The target is a DUF4276 family protein from Bacteroides.

Target sequence: MARQLFIGLITEGPTDVRFLQSVVERTFIDVAFECENDLEPYVKCLTVEKVRLSFNEYVEKASRRGMEEMGMDILCVHTDADSKDTKRAYAEKINPAKEFLSDKKGEICKSLIPIVPVRMVEAWMLADKELLKEEMGTRMSDEELGINRMPELYLDPKATIIQAIGKSNRTTTRRHRKDLDISELYASIGARLELEKLHLLPSYRQFVDEVREAYRQLGLLR

Starting minibinder sequence: MTQAQKMLRFLYLTILEKIADSGGDDDDSERWEEILAILEWLIENEDDFTEEQLEAFIRFVEALM

Here is the predicted structure of the unmutated complex.
Amino acid sequence: MARQLFIGLITEGPTDVRFLQSVVERTFIDVAFECENDLEPYVKCLTVEKVRLSFNEYVEKASRRGMEEMGMDILCVHTDADSKDTKRAYAEKINPAKEFLSDKKGEICKSLIPIVPVRMVEAWMLADKELLKEEMGTRMSDEELGINRMPELYLDPKATIIQAIGKSNRTTTRRHRKDLDISELYASIGARLELEKLHLLPSYRQFVDEVREAYRQLGLLR
Amino acid sequence: MTQAQKMLRFLYLTILEKIADSGGDDDDSERWEEILAILEWLIENEDDFTEEQLEAFIRFVEALM
């Protein structure tokens, strides 16, 4: 019988959920093939108000909420790195939050997995450039759209995508829906992007390693 | 909580999201509300059922979705 895992997800903002919910679930499933047991990961975004909460308080509240609402086994927390690598986010947010949770008592999930895209989550959306162009309905080259660099090298990946959309609109035939907005891409890209292309990004590989470590700590992977 | 009880709650949260996403105005909204009522009843009465019975109810609910 397959073991079911219930995974909570909290993010910095609501648009991040549209992209990450699918990517996170697909990643847990992909890594589950490395485990000896059949695993069924189920991911749910938790609704937790974060106004006036520190990062530690937000994570604790989400951990307790997920336990109460669904007997959560693992909490994933998304926070953008806002820099060229993930080191500062780990030092200032992730590592302190893990230590903070380790000392807590009661019904709390202590298995915390960080999701830390370099700069912002839109860097991960840039990993599958062919899918991004398909969604824009364009035949323009990566160079013409300004999306030809390795995704983690862009200082503002969201602006990069918005600018690419703007360029594609000037050449779209009229068959495509006019005035595509980036908000329409998050869910579609998250569901369809090739995870193999994400593996080219160090920040995604770091997230995959965190998933492996969580499986090891649960006794599911050597 | 047992695994079936956790799955009931996961499905409950999933249906709430579907209702919120639809705005409550389309033909599927009535279906989602009916499924939500079933899940609410199952969660309220879960202690009256065995794990196997809850699993059967879950398969039935999943087939309606």

All structures and binding effects described here were predicted by computer, not measured in a laboratory.

The first mutant carried K6->I, in the binder's first helix. K6 lay against target F6 and G71, hydrogen-bonded to the G71 backbone and formed a salt bridge with D73. There was reason to expect that the edit made binding much weaker. No reliable pose emerged, probably because isoleucine could supply neither polar interaction. The starting design remained the parent sequence, the best so far.

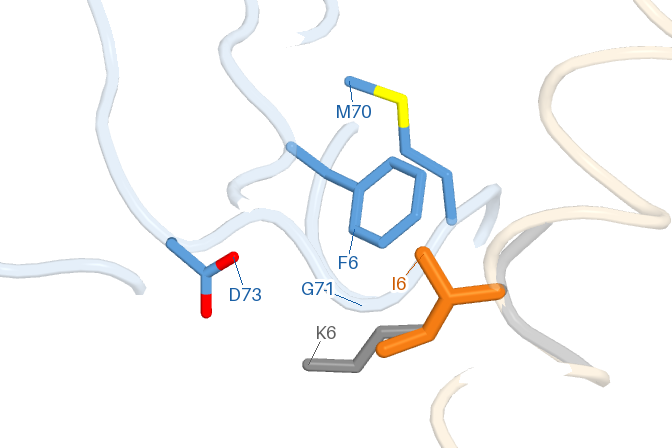
K6->I placed on the parent's pose near target F6, M70, G71 and D73, with the old side chain gray, the new one orange and target residues blue. The close-ups each come from a single predicted structure, whose polar contacts are dashed; only those that persist from model to model count as bonds in the text.

R9->G removed a first-helix side chain that rested on target E69 and M70. Once it was introduced, the predicted interaction strengthened, and this mutant became the parent sequence. G9 only grazed those residues, but binder K6 and F10 gained contact with M70 and L13 with E69, while M1 lost target G71. Glycine is usually costly in a helix, but removing bulk may have let this one settle closer.

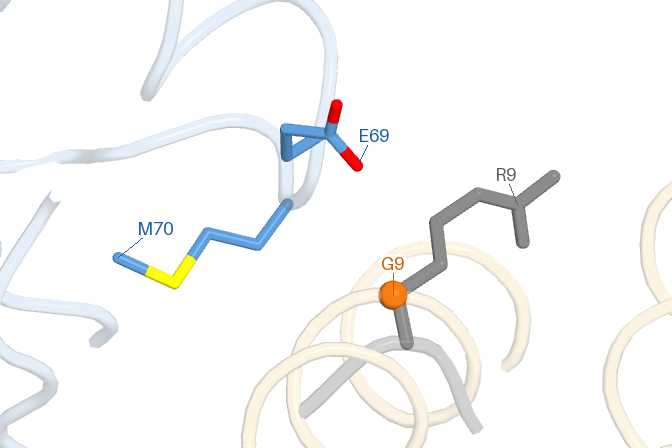
R9->G beside target E69 and M70.

F10->Y added a hydroxyl to the binder ring that sat among target F6, Y42, K44 and M70. The change hurt predicted binding badly and was dropped. The mutant had no dependable pose, so contacts could not explain why so small an addition mattered in this sequence.

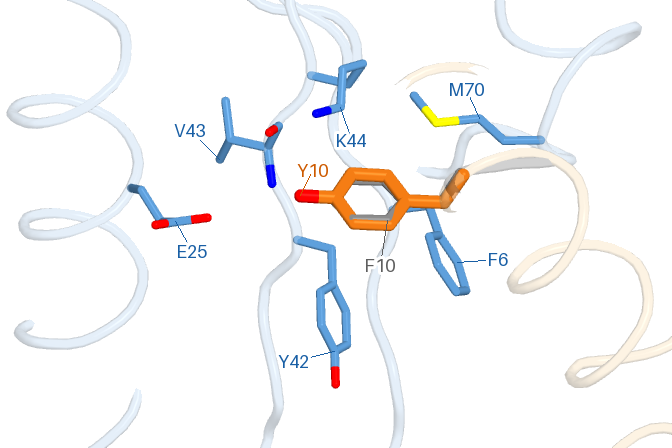
F10->Y placed on the parent's pose among target F6, Y42, K44 and M70.

K6->Q/L13->Q replaced the binder lysine that reached target G71 and D73, along with a first-helix leucine touching K44 and E69. Much weaker binding was expected, and the parent sequence stood. No pose was trustworthy. Losing the lysine's charge would fit the K6->I result, although a more polar position 13 could also have contributed.

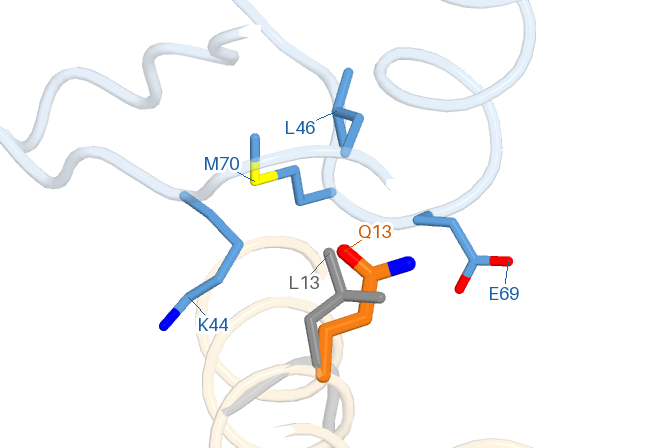
L13->Q placed on the parent's pose near target K44, L46, E69 and M70.

M7->L altered the first-helix methionine lying against target F6 and Y42. With leucine in place, the modelled interaction weakened sharply, and the edit was discarded. No convincing pose was found. Both residues are hydrophobic, so the likely difference was shape: a flexible, unbranched methionine may fit against two rings where leucine cannot.

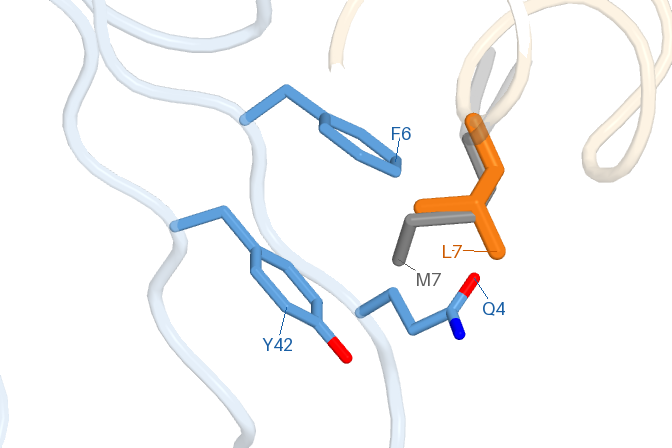
M7->L near target Q4, F6 and Y42.

M7->S/F10->N changed both binder residues that covered target F6 and Y42, with F10 also reaching K44 and M70. The pair was very damaging to predicted binding and was not kept. The mutant lacked a credible pose, presumably because small polar side chains left the aromatic patch poorly covered, though the edits' separate effects were unknown.

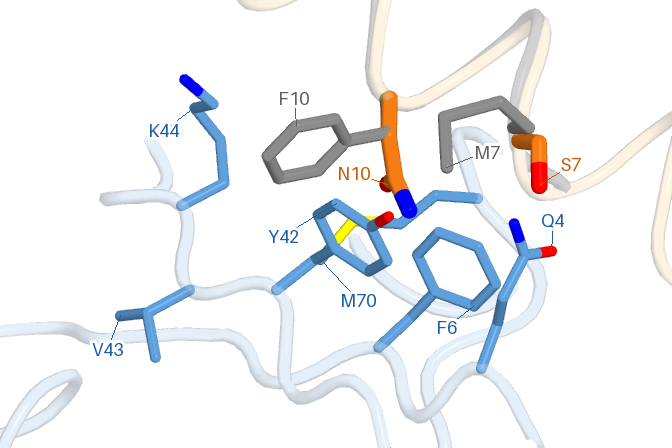
M7->S/F10->N placed on the parent's pose near target F6, Y42, K44 and M70.

Q53->E fell in the binder's third helix, at a residue with no lasting target contact. Binding was expected to be neither stronger nor weaker, so the parent sequence stayed. E53 made no steady contact either, and its charge was probably too remote to matter.

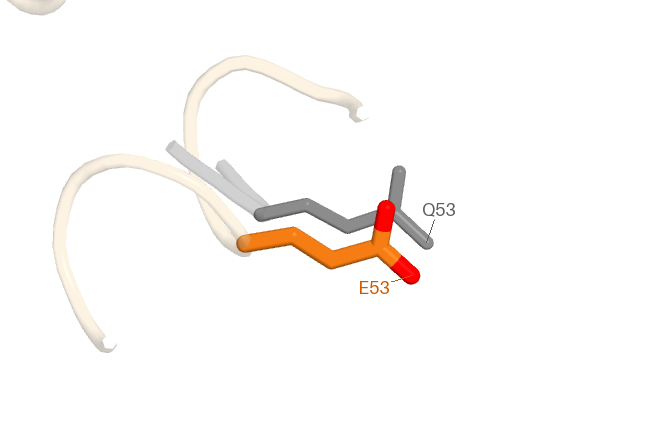
Q53->E, with no target residue near enough to draw.

Q3->M/F10->L replaced a first-helix glutamine hydrogen-bonded to the backbone of target Q4, and the binder ring amid F6, Y42, K44 and M70. Once both edits were made, the computed interaction became far weaker, and they were abandoned. No pose could be assigned with confidence. Methionine could not keep that hydrogen bond and leucine offered less surface than a ring, so either might have contributed.

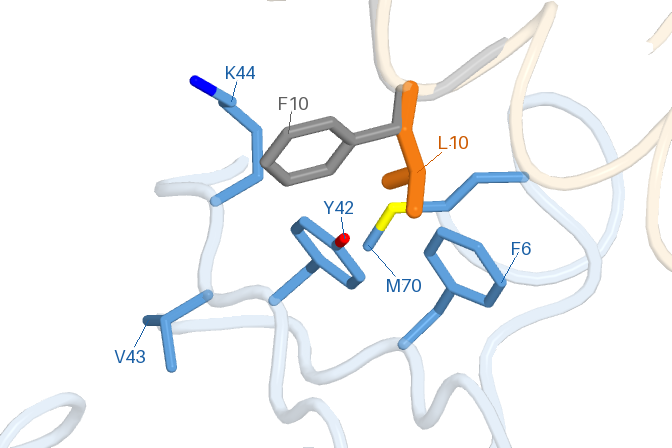
F10->L placed on the parent's pose among target F6, Y42, K44 and M70.

L13->F enlarged the binder residue touching target K44 and E69. The change was roughly neutral for predicted binding and was not carried forward. F13 kept contact with E69 but not K44, and binder T14 lost its hydrogen bond to K44. The site apparently accepted a larger hydrophobic group without rewarding it.

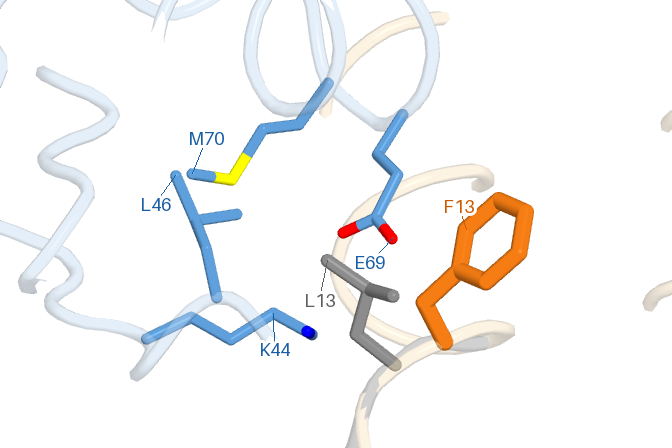
L13->F near target K44, L46, E69 and M70.

G9->D put a side chain back where the binder's glycine skimmed target E69 and M70. There was reason to expect far weaker binding, and glycine was retained. No reliable pose remained. Aspartate plausibly crowded the close approach while bringing a negative charge toward target E68 and E69.

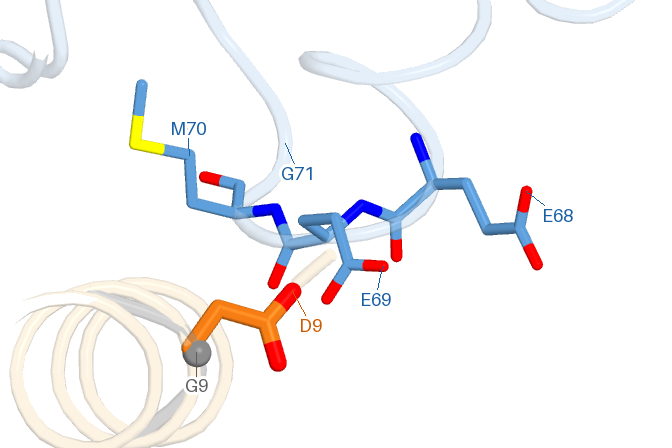
G9->D placed on the parent's pose beside target E68, E69, M70 and G71.

Q3->D/E17->K edited both ends of the binder's contact stripe, where Q3 bonded to the target Q4 backbone and E17 formed a salt bridge with K44. The modelled interaction weakened greatly, leaving the parent sequence in place. No pose was dependable. K17 would have faced a like charge in K44, a plausible cause, but its effect was not separated from that of D3.

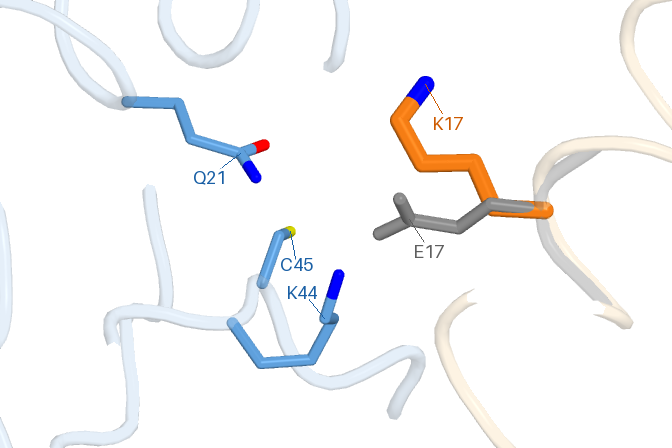
E17->K placed on the parent's pose near target Q21, K44 and C45.

F10->Y/Y12->R revisited the binder ring among target F6, Y42, K44 and M70, and replaced a first-helix tyrosine that only brushed E69. The pair helped predicted binding and became the parent sequence. Y10 kept all four of the ring's partners, and R12 formed a salt bridge with E69. Since F10->Y alone had fared badly, R12 made the difference between those two mutants, probably by anchoring the helix. Whether tyrosine beat phenylalanine alongside R12 went untested.

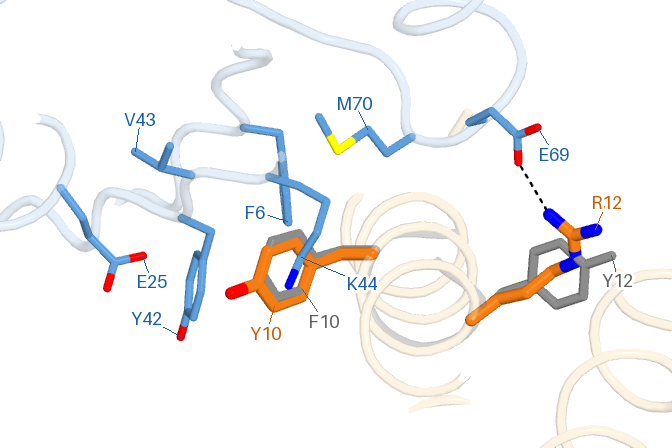
F10->Y/Y12->R near target F6, Y42, K44, E69 and M70.

M1->G/Y10->W removed the binder's N-terminal side chain, which rested on target M70, and enlarged the ring touching F6, Y42, K44 and M70. Binding was expected to be much weaker, and neither edit was kept. G1 made no lasting contact. W10 held F6, Y42 and K44 and added contact with V43, including a hydrogen bond to its backbone, but lost M70. Both positions thus released M70, which may have outweighed the new bond.

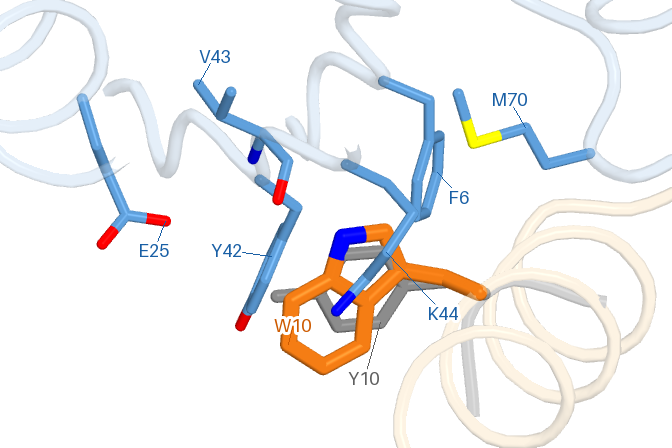
Y10->W among target F6, Y42, V43, K44 and M70.

E46->K/E62->R reversed charges in the binder's second and third helices, where neither glutamate steadily touched the target. Once the pair was introduced, the predicted interaction strengthened, making this the parent sequence. K46 stayed clear of the target and R62 only grazed Y42, so contacts did not explain the gain. Making an acidic binder less negative might have helped, but neither edit was tried alone.

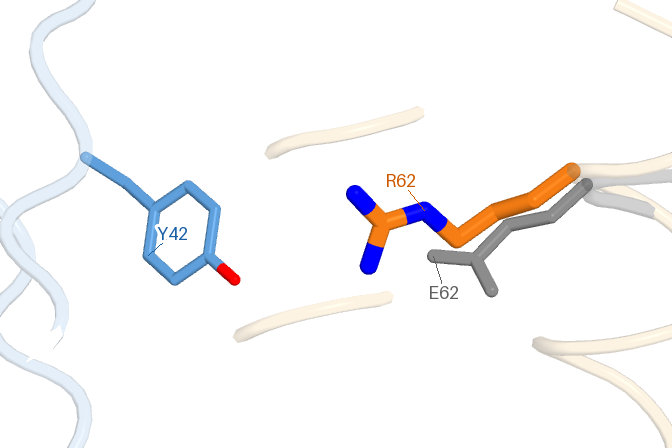
E62->R near target Y42.

T14->V/D27->P replaced a first-helix threonine hydrogen-bonded to target K44 and a second-helix aspartate with no steady target contact. The change was about neutral for predicted binding, so the parent sequence stood. V14 lay against K44, and P27 stayed out of the interface. Binder L13 gained target M70, while E17 stopped packing against K44 and hydrogen-bonded to Q21. These exchanges may have roughly cancelled.

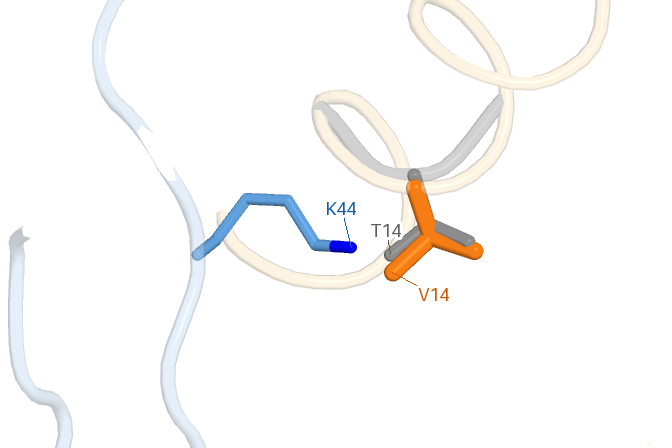
T14->V beside target K44.

Q3->P/A63->S changed the binder glutamine bonded to the target Q4 backbone and a third-helix alanine outside the interface. There was reason to expect much the same binding, and the pair was not adopted. P3 just brushed Q4 and F6, and S63 made no lasting contact. The hydrogen bond therefore seemed dispensable here, and proline is often tolerated in a helix's first turn.

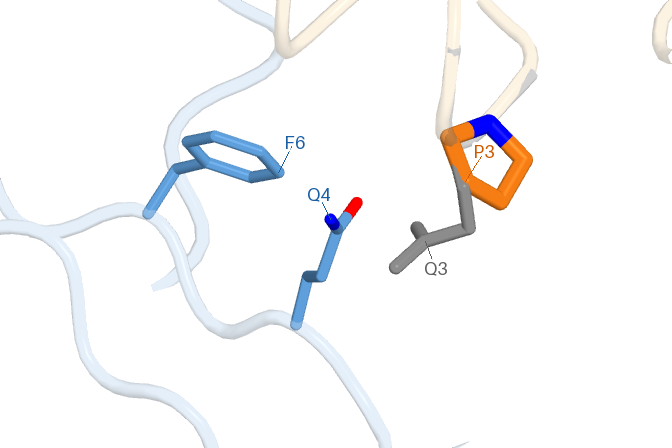
Q3->P near target Q4 and F6.

T14->V/D47->H removed the binder hydroxyl bonded to target K44 and changed a second-helix aspartate without steady target contact. The modelled interaction persisted almost unaltered, and the parent sequence was retained. V14 again rested on K44, binder E17 traded its packing on K44 for a hydrogen bond to Q21, and H47 stayed off the target. Position 47 probably mattered little.

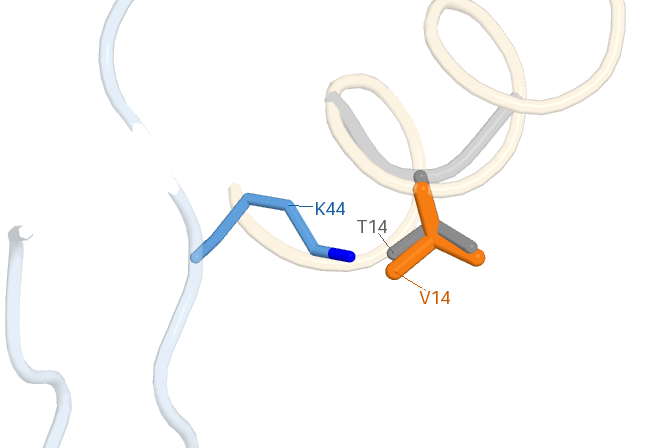
T14->V next to target K44.

T14->V on its own exchanged the binder threonine bonded to target K44 for a nonpolar residue of similar shape. The change was essentially neutral for predicted binding and was not kept. V14 made only glancing contact with K44, and binder E17 made the same trade toward Q21. The threonine's hydrogen bond was apparently replaceable, perhaps because E17 compensated.

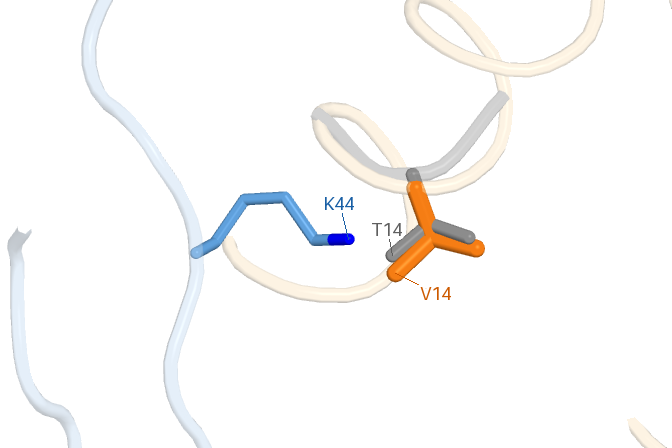
T14->V alone, with target K44.

The best design overall carried R9->G/F10->Y/Y12->R/E46->K/E62->R. It had a confidently modelled interface and was predicted to bind far better than the starting design.

Final sequence: MTQAQKMLGYLRLTILEKIADSGGDDDDSERWEEILAILEWLIENKDDFTEEQLEAFIRFVRALM

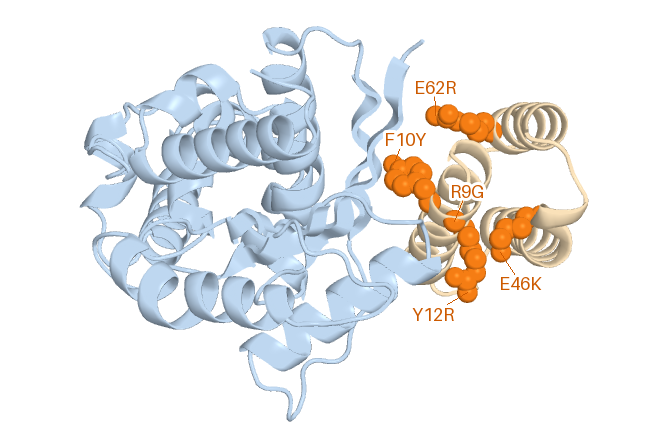
The final complex, with the target pale blue, the binder pale orange and side chains that differ from the start as orange spheres.

The predictions favored a binder whose first helix laid a hydrophobic center on target F6, Y42 and M70, flanked by complementary charges. That center preferred methionine at binder position 7 and phenylalanine or tyrosine at 10, with tyrosine succeeding only alongside R12. Around it, the favored design paired binder K6 with target G71 and D73, R12 with E69, and E17 with K44, and had glycine at 9, apparently for clearance. Position 13 accepted leucine or phenylalanine, 14 threonine or valine, and 3 glutamine or proline. K46 and R62 were favored together, for unclear reasons.

The predictions argued against losing the lysine at binder position 6, branching at 7, or placing arginine or especially aspartate at 9. Leucine, asparagine or tryptophan at 10, glycine at 1 and lysine at 17 also appeared in mutants with much weaker predicted binding, though always with a second edit that could have shared the responsibility.